The target is a DNA N-6-adenine-methyltransferase from a circular genetic element, possibly one domain of the full protein. Enzymes of this family add a methyl group to adenine in DNA. The site consists of an exposed strand, the loops around it and parts of nearby helices, and the binder is an 89-residue miniprotein.

Target sequence: MSKKDYPRRALGSDDYPSDEWILEMFKGWFDPCPLVPKDELVSNGLNIDWWDKRHIYVNPPYSEPHLWVEKALNELFKANMEGKPYTCVMLLKHDSSTRWFRALHEAGAHLMLISERLSFQTGSPAAFPSLMAVITNASQ

Starting binder: MKYKIEDGKVINTEKGEPVKVNPNVTEEQLRLALEAFLKFVEMHKEFIKNLKSDNTIIITVTDKDGKKYSVKFEIDKDANIKELTIEEL

Modelled complex:
Amino acid sequence: MSKKDYPRRALGSDDYPSDEWILEMFKGWFDPCPLVPKDELVSNGLNIDWWDKRHIYVNPPYSEPHLWVEKALNELFKANMEGKPYTCVMLLKHDSSTRWFRALHEAGAHLMLISERLSFQTGSPAAFPSLMAVITNASQ
Amino acid sequence: MKYKIEDGKVINTEKGEPVKVNPNVTEEQLRLALEAFLKFVEMHKEFIKNLKSDNTIIITVTDKDGKKYSVKFEIDKDANIKELTIEEL
């Protein structure tokens, strides 16, 4: 059965595949956190450059979102220092109580609080709400 | 402009409907918020079109004096502002 080919982690795992309409919208954007890591091999997206990729879409592991938010903001700083355009769209759990949410807010990221529950390709709405954070140096 | 500011009130000129605004905001704060919102919507219009319900958008704006504000927009599925709230960050 083809649905079993796609690894679907239990809620609370690090792997929440983006809904297909989101993937289609960001088709061709740089993905530092590939959808399916091979055989527990974790993508080292934290250890590669994003600053020079212009368009980045990332749906990171949700166990340590602060690392991915910090990375995205550090890469924005590098892009600014190099005079390069940079737009990073990050799909995260909505949790305004965290230090990483505050960091996004204070950095001037645009935040869209998504009222509908995403399914993450499970066929059922997730138990948590999502936000879309846009970290960019494009003029407003 | 799609939104008109008149005596501290905001009107959606396309729908002829008012936008709910929190008290004690200045016209300059409203102009800053609305300009930021319209740029946001233009930048992200395809994403917004895929959402099938009302949503909330939060944008940080900075005035001429460097004072920062958080602006929360409650929008419908067509990105019409129903309510905006401006608070000092």

All structures and outcomes here are computational predictions, plausible guesses rather than measured results.

The binder's first helix lies across target Trp21, Met25 and Met112, while its fourth strand pairs with the target's backbone at Leu111 and Leu113. Each variant is made from the best design so far, the template, and compared with it. Mutations always refer to the binder.

## Positions 39, 47 and 70

What does K39E + F47L + S70D do? Lys39 hydrogen-bonds to the backbone of target Gln140, Ser70 bonds to His105, and Phe47 touches Trp21, Met25, Met112, Ile114 and Met132. The variant ranks far worse, and the model cannot place it reliably. Added negative charge and a smaller hydrophobic residue are both possible causes.

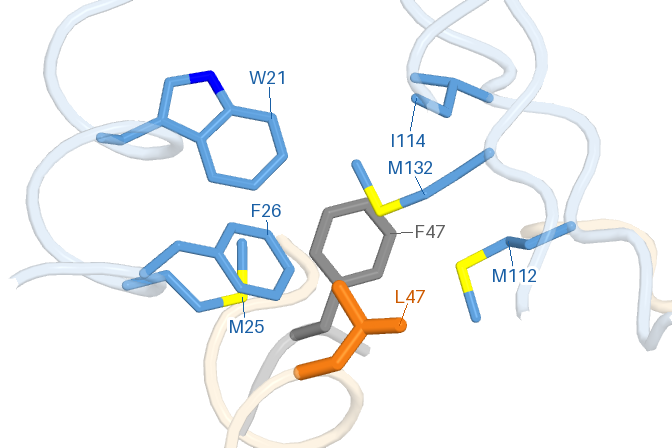
F47L near target Trp21, Met25 and Met112, with the old side chain gray, the new one orange and target residues blue. Throughout, dashed lines are the polar contacts of just the one model drawn; only those that persist from model to model count as bonds in the text.

## Position 47

What about F47L alone, replacing the ring in that hydrophobic patch? It ranks about the same, so the template stays. Leucine keeps all of those neighbors except Ile114, and binder His44 gains a hydrogen bond to target His110. An aromatic ring seems unnecessary, and the previous loss probably involves K39E, S70D or the combination.

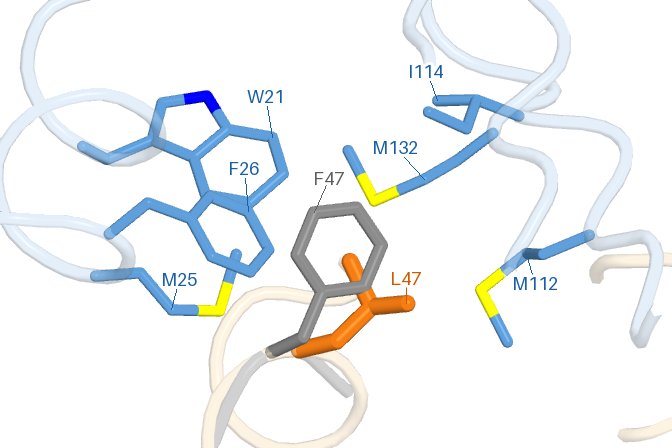
F47L among target Trp21, Met25, Phe26, Met112, Ile114 and Met132.

## Positions 47 and 54

How does F47I + D54E compare? Phe47 fills the same patch, and loop residue Asp54 bonds through its backbone to target Ser115. This variant ranks better and becomes the template. Ile47 gives up Trp21 and Ile114, keeps the three methionines and reaches Phe26, while Glu54 preserves the backbone bond. A branched side chain may suit these flexible methionines, though neither mutation is tested alone.

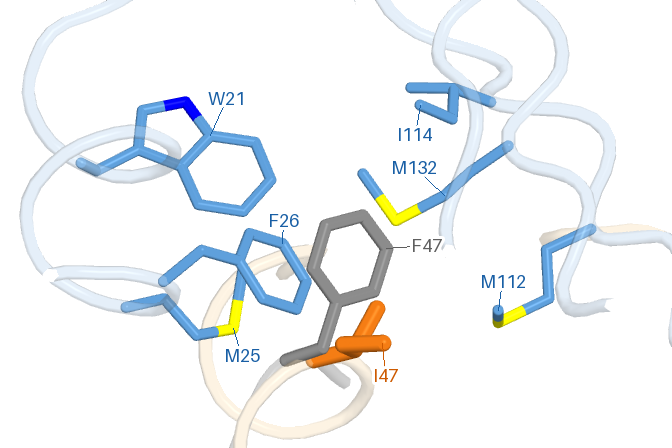
F47I with target Met25, Phe26, Met112 and Met132.

## Position 51

What happens with L51E? Leu51, just past the binder's first helix, rests against target Ile114. The mutation is expected to reduce affinity sharply, and no dependable complex emerges. A carboxylate beside a hydrophobic side chain would likely shed water without finding a partner.

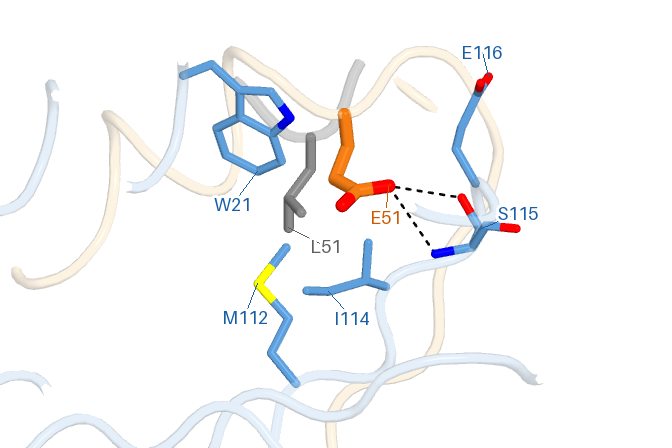
L51E near target Trp21, Met112 and Ile114.

## Positions 46 and 58

Where does E46Q + I58T land? Glu46 touches target Met25, and Ile58 meets Leu111 through both backbone bonding and its side chain. The pair ranks far lower, with an uncertain binding geometry. Threonine suits strands, but its hydroxyl may sit poorly against leucine. The lost charge at 46 could also contribute.

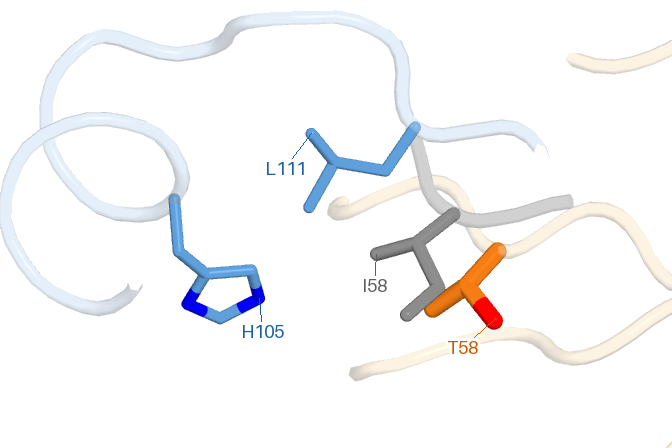
I58T beside target His105 and Leu111.

## Positions 20, 43 and 68

What is the effect of K20T + M43K + K68E? Lys20 has no lasting target contact, Met43 grazes target His110, Thr136 and Ala138, and Lys68 just reaches Glu106. The variant is far inferior by the score, and the model settles on no clear arrangement. Lys43 may bring charge into a sheltered spot, and Glu68 may repel Glu106, but their effects cannot be separated.

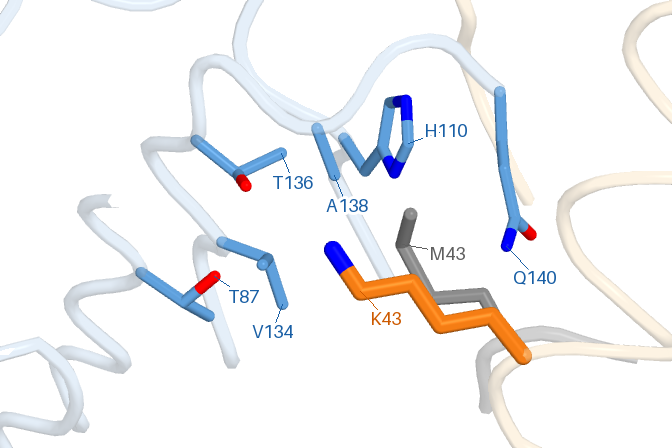
M43K near target His110, Thr136 and Ala138, with the variant laid onto the earlier design's pose.

## Positions 43 and 51

How does M43T + L51Q fare? Met43 skirts target His110 and Ala138, and Leu51 covers Ile114. This pair ranks far worse, again without a trustworthy placement. Together with L51E, it suggests that position 51 needs a nonpolar side chain, although M43T may share the blame.

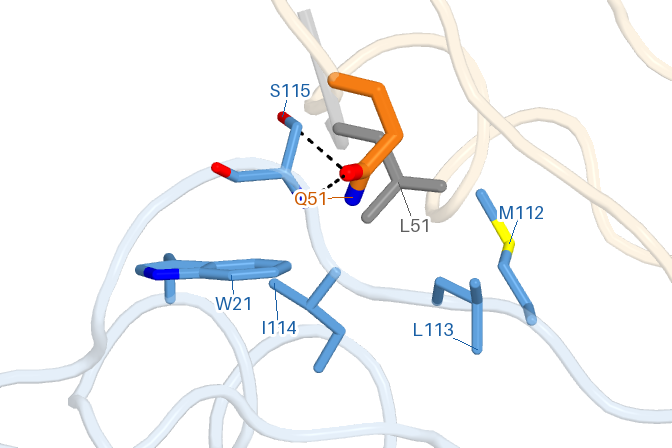
L51Q near target Trp21, Met112 and Ile114.

## Positions 57, 58 and 89

What comes of I57V + I58V + L89F? The old residues contact target Met112, Leu111 and His105, respectively. The ranking is essentially unchanged, and the template is retained. Val57 only brushes Leu111 and Met112, Val58 keeps the backbone pairing and side-chain contact with Leu111, and Phe89 reaches Glu106 as well as His105. The swaps may each be mild, or they may offset one another.

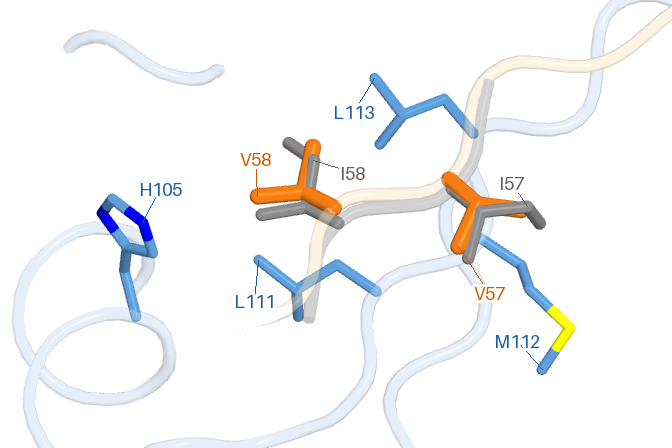
I58V and I57V along target Leu111, Met112 and Leu113.

## Position 50

What does N50Y change? Asn50, at the end of the binder's first helix, lies against target Trp21. The variant ranks lower. Tyrosine touches both Trp21 and Met25, while binder Glu46 loses its contact with Met25. The ring may crowd this edge of the site, so touching more residues need not mean a better fit.

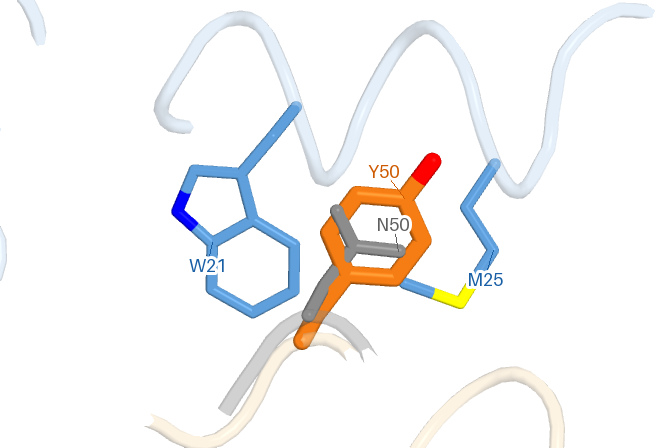
N50Y beside target Trp21 and Met25.

## Positions 46 and 58 again

How does E46P + I58V perform? Glu46 sits against target Met25, and Ile58 pairs with Leu111. Predicted affinity falls steeply. Pro46 hardly reaches Met25, Val58 keeps only its backbone bonding, and binder Thr60 loses its bond to the backbone of target His105. Since Val58 appeared in a neutral variant, proline is the likelier cause: it lacks the backbone NH that a helix needs.

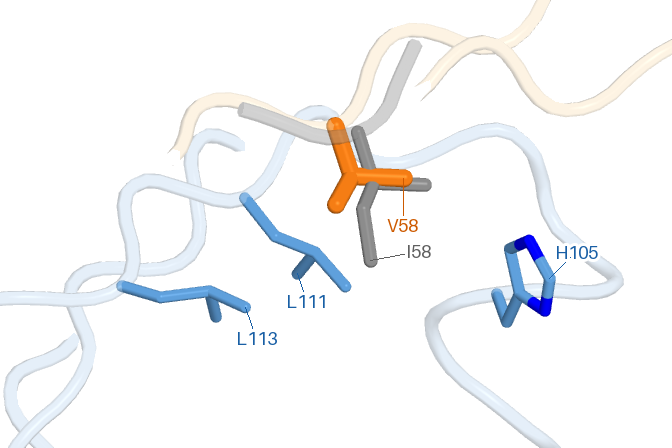
I58V with target His105, Leu111 and Leu113.

## Position 57

What does I57V do by itself? Ile57, on the pairing strand, leans on target Met112. The variant is superior by the score and becomes the template. Val57 touches Leu111 and Met112 only lightly, while binder Met43 now contacts target Ala138. Removing one carbon may let the binder settle more comfortably, and the earlier companion mutations may have masked this benefit.

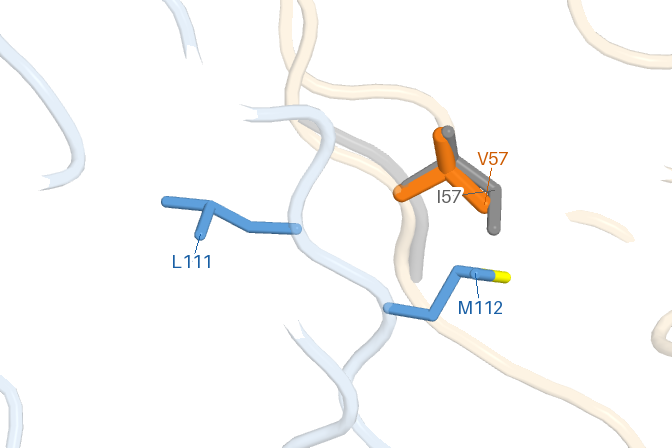
I57V next to target Leu111 and Met112.

## Positions 53, 54 and 84

What follows from S53G + E54D + L84M? Ser53 hydrogen-bonds to target Ser115, Glu54 does so through its backbone, and Leu84 has no persistent target contact. The combination is expected to enhance affinity and is carried forward. Asp54, the starting residue restored, keeps the backbone bond, while Gly53 and Met84 make no stable contact. The contacts do not explain the gain, though glycine might ease the loop's turn.

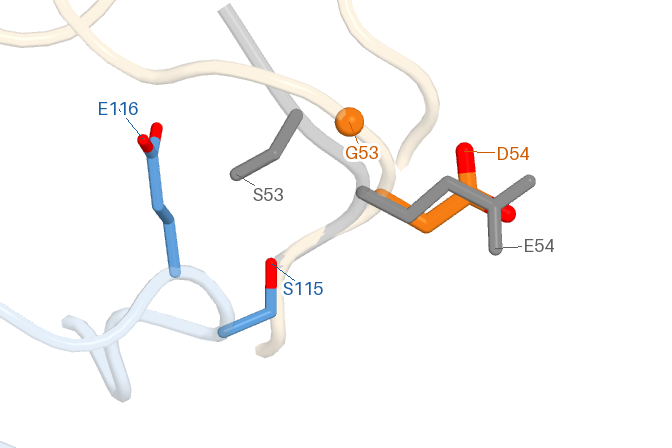
E54D and S53G near target Ser115 and Glu116.

## Positions 52, 54 and 70

How does K52M + D54E + S70D rank? Lys52 lies against target Glu116, Asp54 bonds to Ser115, and Ser70 bonds to His105. It ranks far lower. The new residues keep those contacts, but binder Asn55 loses a bond to Ser115, Thr60 its bond to His105, and Met43 its contact with Ala138. Glu54 served in earlier templates, so suspicion falls more on the lost positive charge beside Glu116 and on Asp70, which also appeared in the first variant.

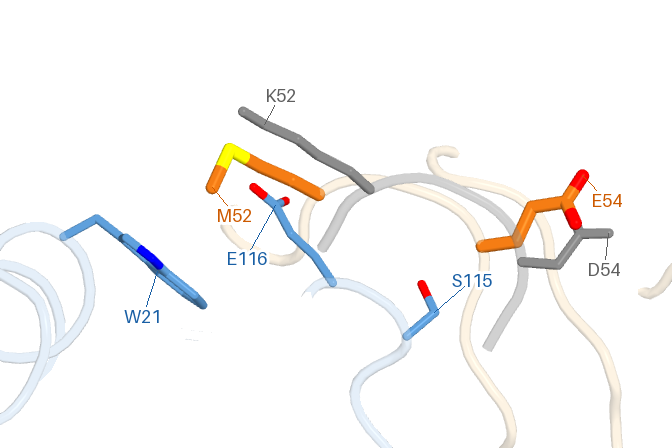
K52M and D54E near target Trp21, Ser115 and Glu116.

## Positions 50 and 58

What does N50H + I58Q bring? Asn50 touches target Trp21, and Ile58 lies on Leu111. The result is inferior by the score. His50 reaches Met25 too, and Gln58 keeps the strand pairing while adding a hydrogen bond to His105. However, binder Leu89 loses target His105, and Met43 loses Ala138. Either a ring at 50 or a polar group at 58 could be costly, in line with earlier variants.

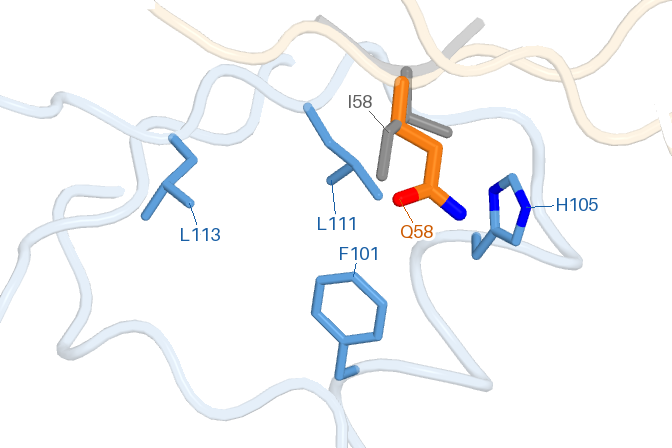
I58Q among target Phe101, His105, Leu111 and Leu113.

## Position 46

What happens with E46M? In this template, Glu46 only skims target Met25. The variant ranks level with the template and is not kept. Met46 makes fuller contact with Met25, as does binder Asn50. Extra hydrophobic contact at this presumably exposed rim seems to be worth little, and the negative charge appears dispensable.

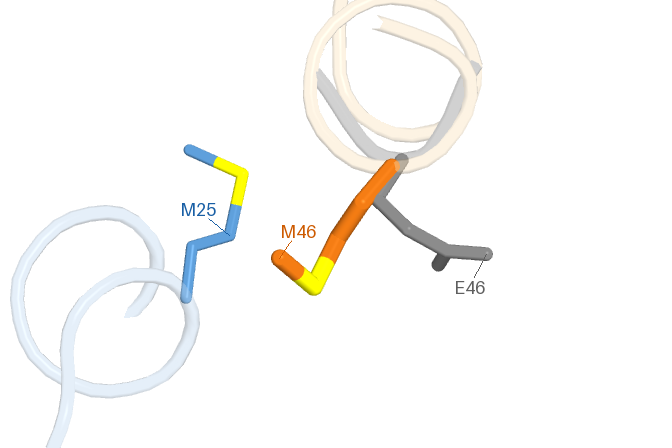
E46M beside target Met25.

## Position 55

How does N55E compare? Asn55, at the start of the pairing strand, hydrogen-bonds to target Ser115, including its backbone. The mutation is expected to reduce affinity. Glutamate keeps both bonds and adds close contact with Ser115, so the contacts offer no explanation. Negative charge near binder Asp54 and target Glu116 is one possibility.

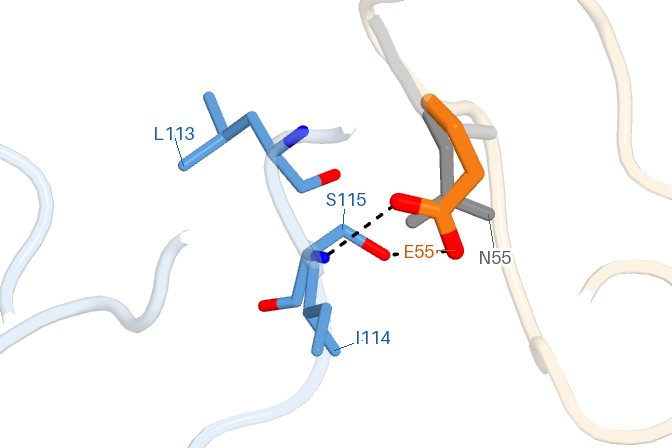
N55E with target Leu113, Ile114 and Ser115.

## Position 54

What is the effect of D54V? Asp54 holds target Ser115 through a backbone hydrogen bond. The variant ranks far worse. Val54 contacts Met112 instead, and Gly53 takes over the bond to Ser115. Binder Asn55 loses the Ser115 backbone, Ile47 loses Met132, and Asn50 moves from Trp21 to Met25. Valine seems to draw the loop toward the hydrophobic patch, disturbing an arrangement that aspartate and glutamate both support.

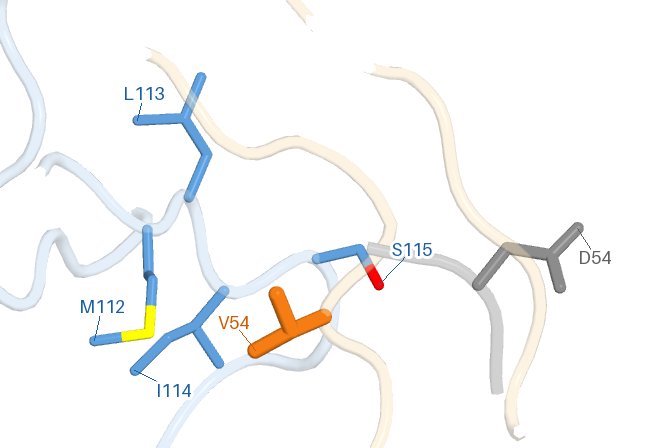
D54V near target Met112, Ile114 and Ser115, with the old binder laid onto the new pose.

## The resulting design

The best design carries F47I + S53G + I57V + L84M. It ranks far better than the start, and its interface is predicted with confidence.

Final binder: MKYKIEDGKVINTEKGEPVKVNPNVTEEQLRLALEAFLKFVEMHKEIIKNLKGDNTVIITVTDKDGKKYSVKFEIDKDANIKEMTIEEL

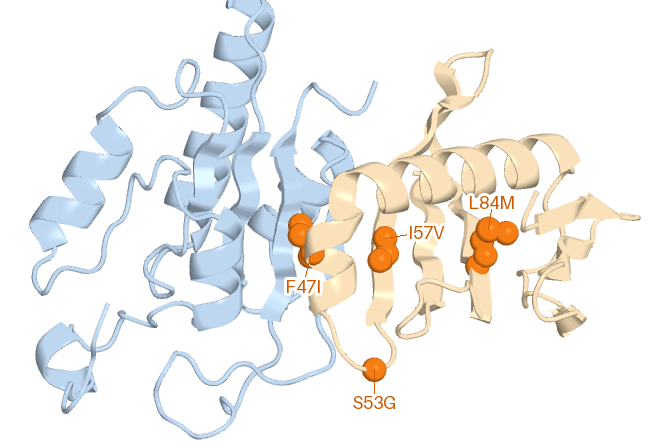
The final complex, with the target pale blue, the binder pale orange and side chains that differ from the start as orange spheres.

The predictions favor a hydrophobic center with well-fitted side chains. Binder Ile47 meets target Met25, Phe26, Met112 and Met132, and Leu51 covers Ile114. Phe40, Met43 and His44 extend the helix contact to target His110, Val134 and Ala138. On the binder's strand, Thr56 and Ile58 pair with target Leu113 and Leu111, with valine preferred to isoleucine at 57 and a nonpolar residue safest at 58.

Around that center, the model favors Lys52 beside target Glu116, Asp54 and Asn55 bonding to Ser115, Thr60 and Ser70 bonding to His105, and a modest asparagine at 50 against Trp21. Single mutations argue against glutamate at 51 or 55, valine at 54 and tyrosine at 50. Proline at 46, aspartate at 70 and polar residues at 43 or 58 also look unfavorable, though that evidence comes only from combined mutations.